Client: My target is an ABM domain-containing protein from bacteria, and I have a nanobody to improve against it.
Target: MIAVIFEAWVPGEAQAEYLDLAAELRPLLADLDGFISIERFQSLATPGKVLSLSFWRDEAAITAWRNLPEHRQVQAAGRDRVFADYRLRIAAVTRDYGKTARDEAPADSLAGRTAPEGGSDSGTRPTGAR
Starting nanobody: EVQLVESGGGLVQPGGSLRLSCTASGMIAKYFSMGWYRQAPGNQRELAATITSRGFTYYADSVKGRFTISRDKNTVYLQMNSLKPEDTAVYYCHLSALEYDGRVEKYWGQGTQVTVSS
What is this protein, and where does the nanobody sit on it?

Consultant: ABM domains are small folds named after antibiotic biosynthesis monooxygenases. The modelled site is mostly helical and mixes two characters. Asp20, Glu24, Asp31 and Glu70 supply negative charge, while Leu21, Ala23, Leu25, Pro27, Leu28, Ala30 and Val74 supply greasy surface. Arg26 and Arg81 add some positive charge.

On the nanobody, numbered straight along the chain, CDR2 lies against Glu24, Leu28 and Glu70, with Arg54 forming salt bridges to Asp20 and Glu24. CDR3 covers Ala23, Arg26, Pro27 and Ala30, and its Lys106 forms a salt bridge with Asp31. In CDR1, Tyr31 hydrogen-bonds to Asp20.

Every structure and every verdict here is computed; nobody has measured how tightly any of these designs binds. I call the best design so far the template.

Client: The first design carries two CDR2 replacements, S53N and F56N. Do they make the predicted binder–target association less stable?

Consultant: Yes, much less stable by prediction, so the template stays as it is. In the template, Ser53 hydrogen-bonds to target Glu24, and Phe56 lies against Glu24, Leu25, Glu70 and Val74. The model gives no dependable placement for either asparagine. A likely factor is that Asn56 is small and polar where an aromatic ring had met Leu25 and Val74, but the two changes can't be separated.

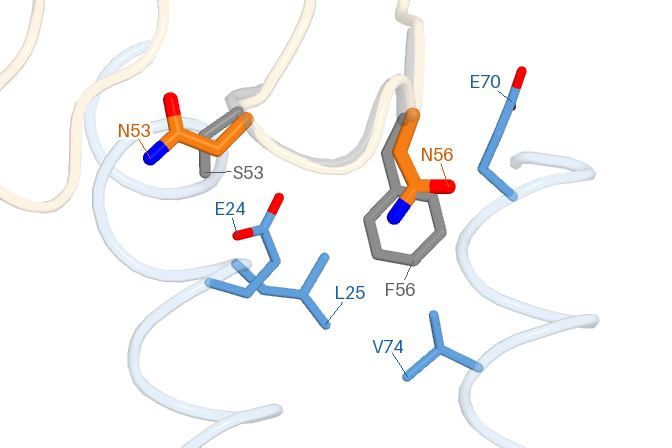
Close-up of F56N and S53N, old side chains gray and new ones orange, with target residues Glu24, Leu25, Glu70 and Val74 in blue. Throughout, dashed lines are the polar contacts of just the one model drawn; the discussion ignores those that don't recur across predictions.

Client: Next, T57R in CDR2 with S96D in CDR3. Is the pair likely to be harmful to binding?

Consultant: Yes, likely very harmful, according to the prediction, and the template is kept. Thr57 hydrogen-bonds to target Glu70; Ser96 touches Pro27 and hydrogen-bonds to Asp31. The variant can't be placed with confidence. Asp96 would bring a negative charge towards the negative Asp31, which may well cost binding. Arg57 should suit Glu70 by charge, so nothing in the contacts speaks against it.

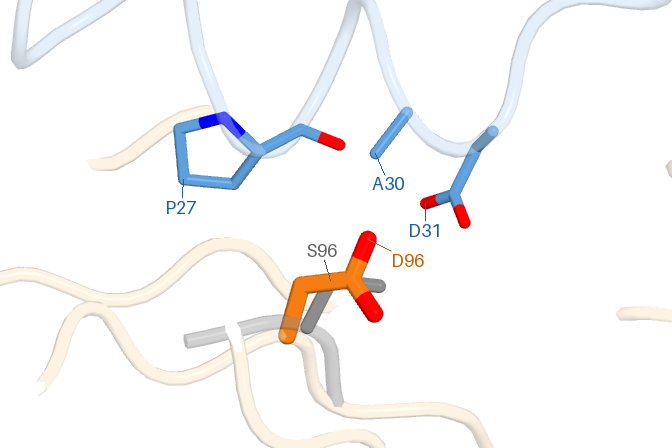
Close-up of S96D, with target residues Pro27, Ala30 and Asp31.

Client: Could I trouble you to assess whether E99Y and K106R, both in CDR3, turn this into a better or a worse binder?

Consultant: A far worse binder, as modelled, so neither replacement is carried forward. Glu99 has no steady contact with the target. Lys106 does: its side chain hydrogen-bonds to the backbone of Ala30 and forms a salt bridge with Asp31. Arginine keeps the positive charge but is larger, and perhaps fits less well. With no reliable pose for the variant, that remains a guess, and Tyr99 could equally be responsible.

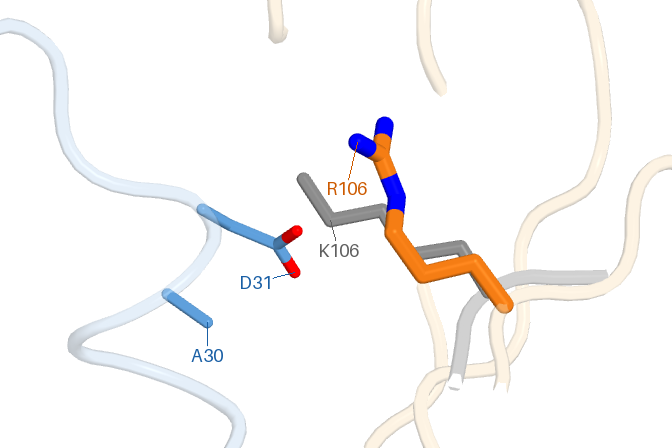
Close-up of K106R, with target residues Ala30 and Asp31.

Client: Tell me whether S96L with V104I leaves the design binding better or worse than the template.

Consultant: Far worse, by prediction, and the template doesn't change. Ser96 touches Pro27 and hydrogen-bonds to Asp31, while Val104 sits against Arg26, Pro27 and Ala30. Both replacements are greasy, as is much of this surface, so the contacts don't explain the size of the loss. The new side chains have no trustworthy placement, and neither can be singled out.

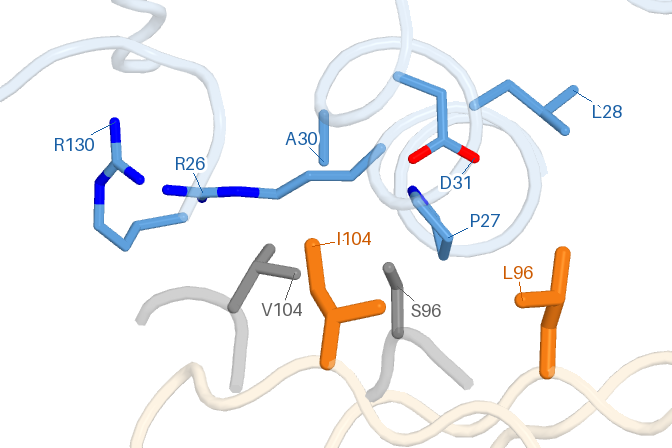
Close-up of V104I and S96L, with target residues Arg26, Pro27, Leu28, Ala30, Asp31 and Arg130.

Client: Now S33A in CDR1 together with F56W in CDR2. Is the association less stable?

Consultant: No, it is predicted to become more stable, and both replacements enter the template. Ser33 only grazes Pro27, Leu28 and Asp31; Ala33 settles against Pro27. Trp56 keeps all of Phe56's neighbours: Glu24, Leu25, Glu70 and Val74. There is a price, since Thr52 loses its hydrogen bond to Glu24, Thr57 loses its own to Glu70, and Leu98 leaves Pro27. The larger aromatic surface of tryptophan may outweigh that, though Ala33 could share the credit.

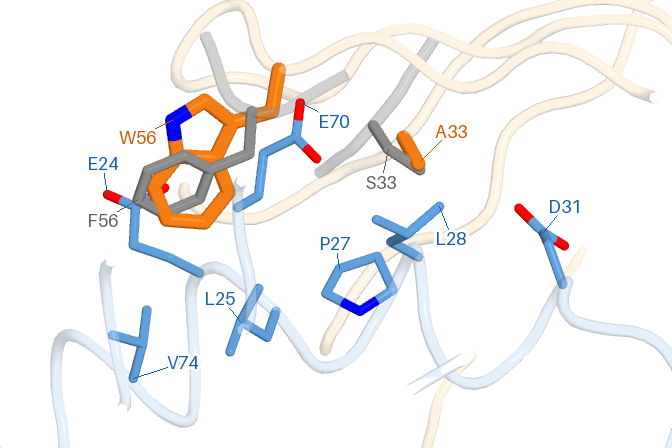
Close-up of F56W and S33A, with target residues Glu24, Leu25, Pro27, Leu28, Asp31, Glu70 and Val74.

Client: On that new template, Y31K and F32A change neighbouring CDR1 residues. Likely harmful?

Consultant: Yes, the prediction is strongly unfavorable, and the template stands. Tyr31 hydrogen-bonds to Asp20 and rests on Asp20, Ala23 and Glu24. Phe32 has only a marginal contact with Pro27. A lysine at 31 should like the two acids, so charge alone doesn't account for the result; losing aromatic surface, at one or both positions, may matter more. The variant's own contacts can't be modelled with confidence.

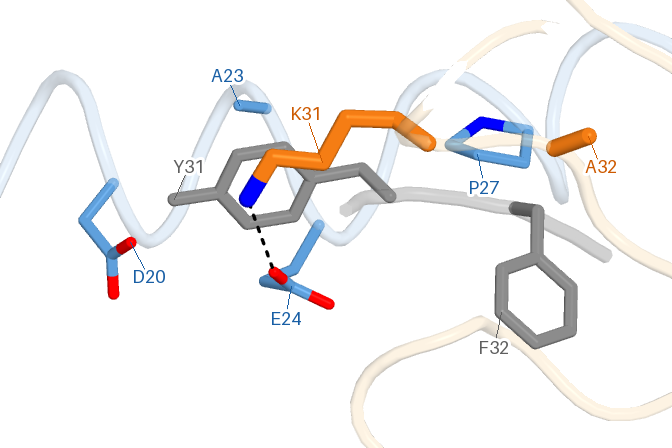
Close-up of Y31K and F32A, with target residues Asp20, Ala23, Glu24 and Pro27.

Client: What about A33M in CDR1 with G102E in CDR3: a better or a worse binder?

Consultant: A much worse one, by prediction, so Ala33 and Gly102 remain. Here the new pose can be read. Met33 leaves Pro27 and touches Leu28 and Asp31 instead, while Glu102 grazes Arg26 just as Gly102 does. Elsewhere, Tyr37 and Leu47 lose contact with Asp31, and Tyr58 loses Leu32. Perhaps the bulkier methionine disturbs these neighbours, but G102E came along with it and can't be ruled out.

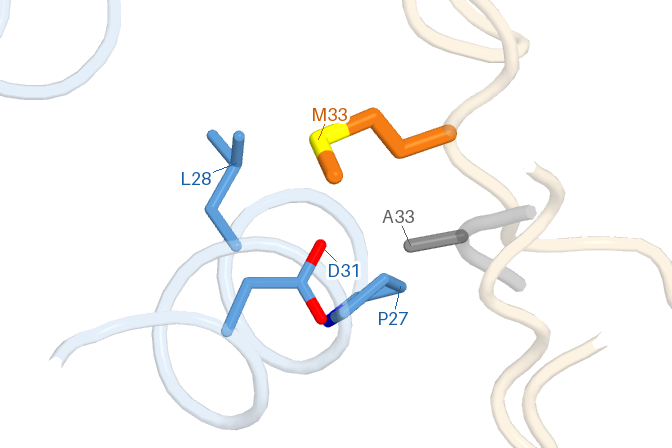
Close-up of A33M, with target residues Pro27, Leu28 and Asp31.

Client: Then Y58R in CDR2, with S96L returning in CDR3. Does this design bind better or worse than the template?

Consultant: Better, the model predicts, and both replacements are carried forward. Tyr58 touches Leu28, Leu32 and Leu68. Arg58 instead meets Leu68, Pro69 and Glu70, with a salt bridge to Glu70: opposite charges, which probably help. Leu96 gives up serine's hydrogen bond to Asp31 but still touches Pro27 and Asp31.

Around them, Trp56 gains Leu21 and a hydrogen bond to Gln73, and His94 gains Asp31. Ala33 loses Pro27, and Tyr37 and Leu47 lose Asp31. S96L accompanied a heavy loss earlier, beside V104I and on an older template, so its effect seems to depend on its company.

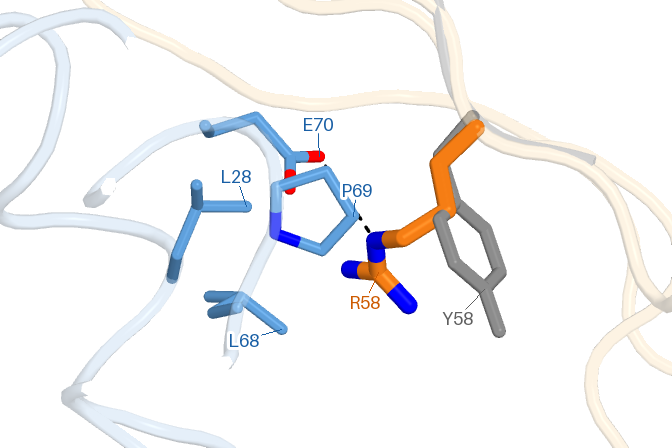
Close-up of Y58R, with target residues Leu28, Leu68, Pro69 and Glu70.

Client: With that as the template, do Y31L and W56Y make the association less stable?

Consultant: Yes, far less stable by prediction, and neither is kept. Tyr31 holds its hydrogen bond to Asp20 and its contacts with Asp20, Ala23 and Glu24. Trp56 touches Leu21, Glu24, Glu70, Gln73 and Val74, and hydrogen-bonds to Gln73. Leucine can't make a side-chain hydrogen bond to Asp20, and tyrosine is smaller than tryptophan; either could contribute. No firm pose exists to decide between them.

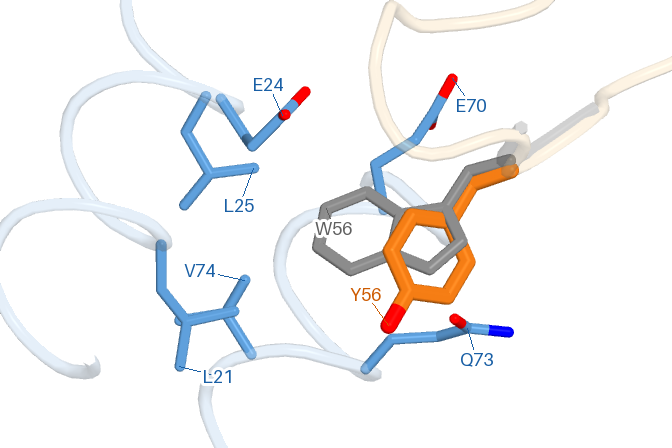
Close-up of W56Y, with target residues Leu21, Glu24, Leu25, Glu70, Gln73 and Val74.

Client: Is W56R, paired with K106R, likely to be harmful?

Consultant: Yes, very harmful by prediction; the template is unchanged. Trp56 has the broad set of contacts just described, and Lys106 binds the backbone of Ala30 and pairs with Asp31. Arg56 would find acids nearby in Glu24 and Glu70, yet it gives up the aromatic surface facing Leu21 and Val74, a plausible cost. K106R has now appeared in two losing pairs, though never alone. Again, the variant can't be placed reliably.

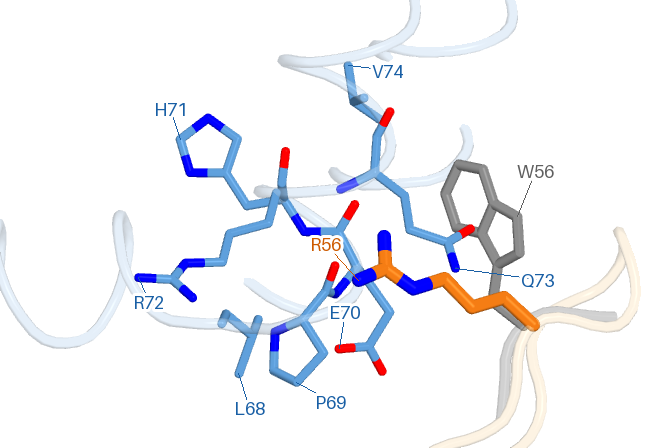
Close-up of W56R, with target residues Leu68, Pro69, Glu70, His71, Arg72, Gln73 and Val74.

Client: Could you assess F32L in CDR1 with L98E in CDR3? Better binder or worse?

Consultant: Far worse, on the prediction, so the template holds. Phe32 only brushes Pro27, whereas Leu98 lies against Ala23 and Arg26. Glutamate might attract Arg26, but it would put a charge beside the nonpolar Ala23, which may be the larger effect. That is an inference, because no dependable pose shows where Glu98 or Leu32 goes.

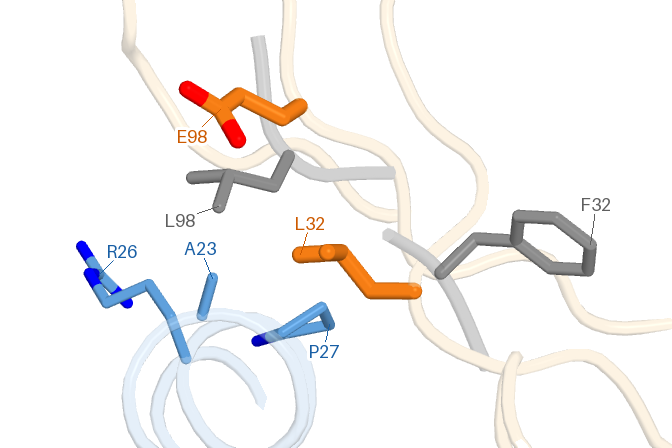
Close-up of L98E and F32L, with target residues Ala23, Arg26 and Pro27.

Client: And W56R combined with L98E: does it bind better or worse than the template?

Consultant: Far worse, the model expects, and nothing is carried over. This design removes Trp56 from Leu21, Glu24, Glu70, Gln73 and Val74, and Leu98 from Ala23 and Arg26. Two greasy side chains become charged at once, which probably weakens the nonpolar part of the interface. Each replacement has also failed with another partner, which adds suspicion without isolating either. The new contacts can't be read.

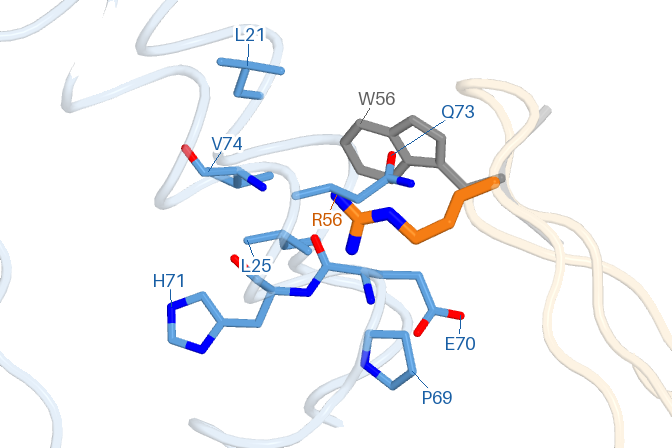
Close-up of W56R, with target residues Leu21, Leu25, Pro69, Glu70, His71, Gln73 and Val74.

Client: Two more in CDR3, G102F and V104D. Is the association less stable?

Consultant: Yes, much less stable in the prediction, and the template remains. Gly102 just reaches Arg26, while Val104 sits against Arg26, Pro27 and Ala30. Asp104 could suit Arg26 by charge but is a poor match for Pro27 and Ala30, a possible reason for the loss. Phe102 is a large addition where there was no side chain, so it may be at fault too. The model settles on no clear pose.

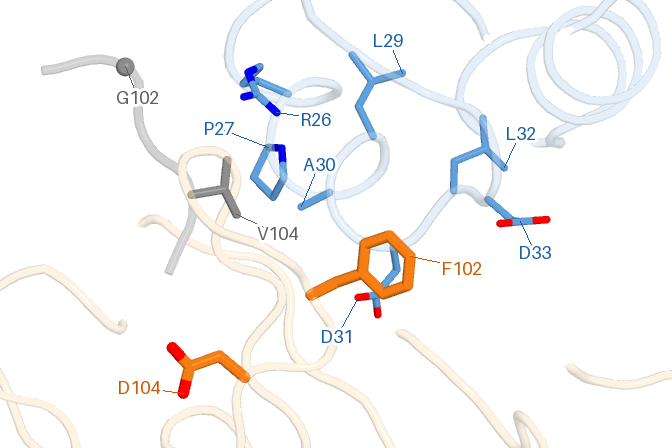
Close-up of V104D and G102F, with target residues Arg26, Pro27, Leu29, Ala30, Asp31, Leu32 and Asp33.

Client: F32Y and S53N look milder. Likely harmful all the same?

Consultant: Yes, severely so by prediction, and the template is retained. Phe32 makes only slight contact with Pro27, and Ser53 hydrogen-bonds to Glu24. Tyrosine stays aromatic and asparagine stays polar, so the contacts don't explain so large a drop. Asn53 is bulkier than serine, which may matter, but the variant has no dependable placement.

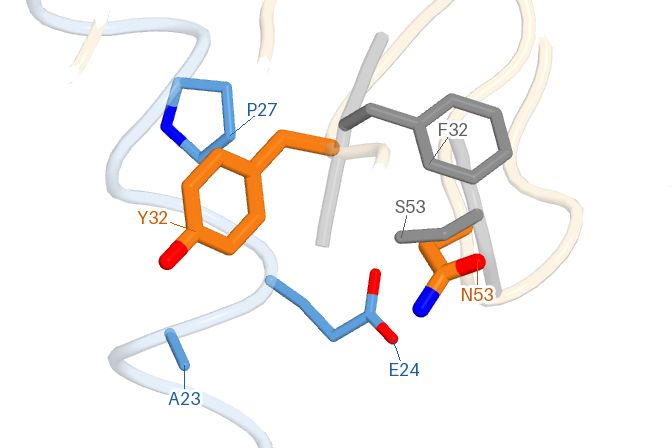
Close-up of F32Y and S53N, with target residues Ala23, Glu24 and Pro27.

Client: What do F32E and L96S give, a better or a worse binder?

Consultant: A far worse binder, as predicted, so Phe32 and Leu96 stay. The whole pose shifts. Glu32 lies against Pro27 and Ala30, but Ser96 only skims Ala30, where Leu96 had touched Pro27 and Asp31. Tyr31 loses its hydrogen bond to Asp20 and its contact with Glu24. Thr50 gains a hydrogen bond to Asp31, Thr52 trades Leu28 for Pro27, and Trp56 reaches Leu28. Those gains evidently don't compensate; the smaller, polar Ser96 may be part of the reason.

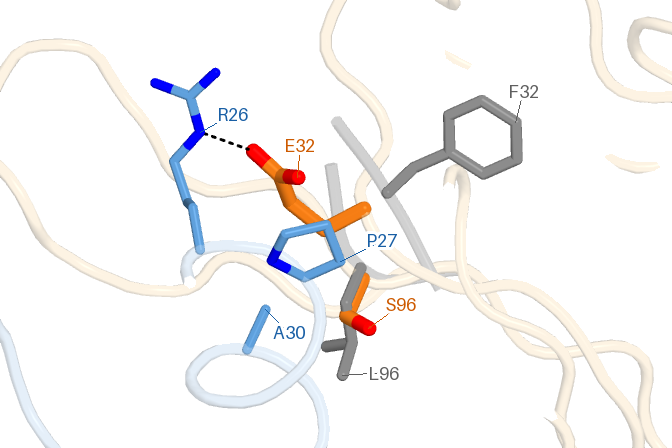
Close-up of L96S and F32E, with target residues Arg26, Pro27 and Ala30.

Client: R54K and L98V are both conservative. Better or worse than the template?

Consultant: Worse by prediction, though not drastically, and the template is kept. Arg54 forms a salt bridge with Asp20, its backbone hydrogen-bonds to Glu24, and it sits near the like-charged Arg81. Lys54 pairs with Glu24 instead. Val98 keeps Ala23 and Arg26 and adds Pro27.

The pose moves, however. Ser53 loses its hydrogen bond to Glu24, Thr52 loses Leu28, and Trp56 swaps Leu21 for Leu28. Lys30 gains a salt bridge with Asp20, and Leu47 regains Asp31. The lost contacts may outweigh the gains, but the two replacements can't be told apart.

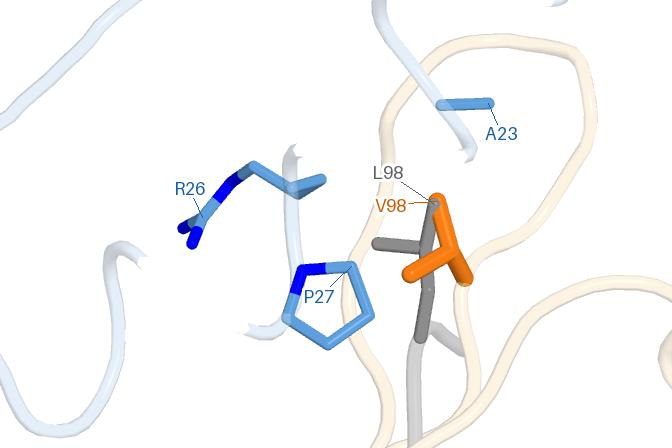
Close-up of L98V, with target residues Ala23, Arg26 and Pro27.

Client: If R54K is paired with V104A instead, is the association less stable?

Consultant: Yes, far less stable by prediction, so both are dropped. Arg54 has the role just described, and Val104 covers Arg26, Pro27 and Ala30. Alanine is smaller than valine and probably covers less of that surface. The drop is larger than with L98V as the partner, but that comparison doesn't isolate V104A, and this variant has no reliable pose.

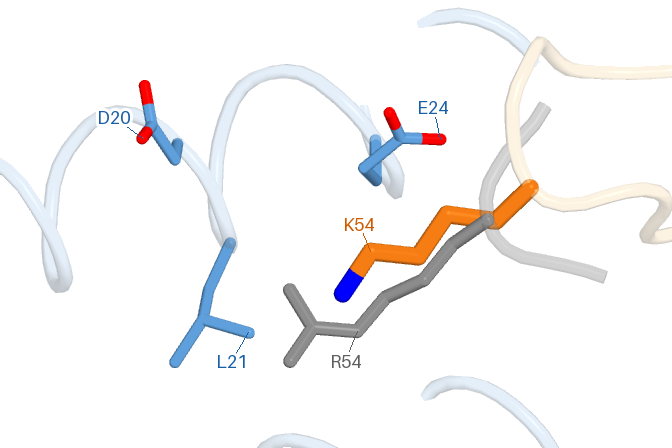
Close-up of R54K, with target residues Asp20, Leu21 and Glu24.

Client: And F32Y with L96F: likely harmful?

Consultant: Yes, very harmful according to the model, and the template is untouched. Phe32 barely meets Pro27, while Leu96 rests on Pro27 and Asp31. Phenylalanine is still greasy but bulkier than leucine, so crowding is possible; the contacts don't establish it. F32Y has now lost in two pairs, never on its own.

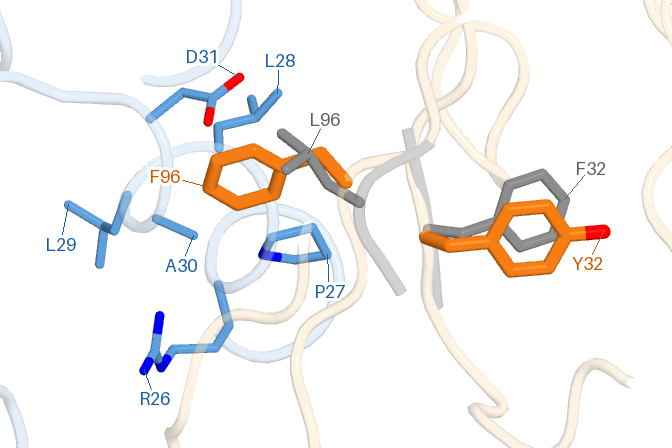
Close-up of L96F and F32Y, with target residues Arg26, Pro27, Leu28, Leu29, Ala30 and Asp31.

Client: Which design finishes best?

Consultant: The one carrying S33A, F56W, Y58R and S96L, predicted to bind far better than the starting nanobody.
Final nanobody: EVQLVESGGGLVQPGGSLRLSCTASGMIAKYFAMGWYRQAPGNQRELAATITSRGWTRYADSVKGRFTISRDKNTVYLQMNSLKPEDTAVYYCHLLALEYDGRVEKYWGQGTQVTVSS

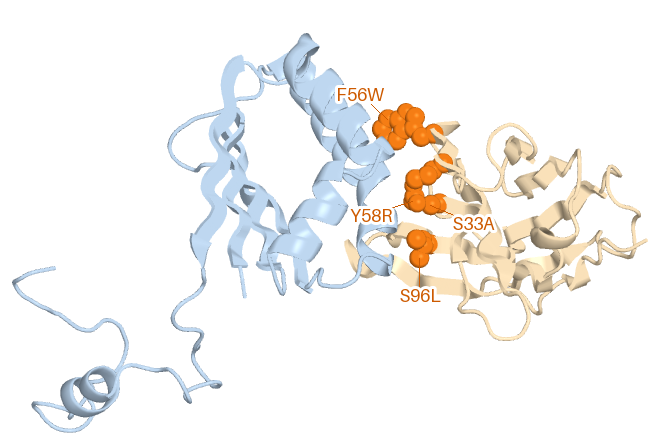
The whole final complex, target pale blue and nanobody pale orange, with the side chains that differ from the start as orange spheres.

Client: So what does this target want from a binder?

Consultant: The predictions favor a large aromatic at 56, best as tryptophan, against Leu21, Glu24, Glu70, Gln73 and Val74; asparagine, arginine and tyrosine there all sat in losing pairs. They favor arginine at 58, pairing with Glu70, and leucine at 96, against Pro27 and Asp31. Those two arrived together, so their shares are unknown, and aspartate, serine and phenylalanine at 96 all came with losses.

Around the acids, keep Tyr31 and Arg54 for Asp20, Ser53 for Glu24, and Lys106 for Asp31 and the backbone of Ala30. Even close relatives, such as lysine at 54 or arginine at 106, fared poorly in company. Over Ala23, Arg26, Pro27 and Ala30, keep medium-sized greasy side chains: Leu98 and Val104. Acids there went with heavy losses.

Keep position 33 small, and leave Phe32 and Gly102 alone: every design that changed either one lost, for reasons the contacts don't make clear. Above all, avoid placing negative charge near Asp31 or trading greasy contacts for charge alone. Since every design changed two residues at once, treat each single-position lesson as a lead to test, not a settled rule.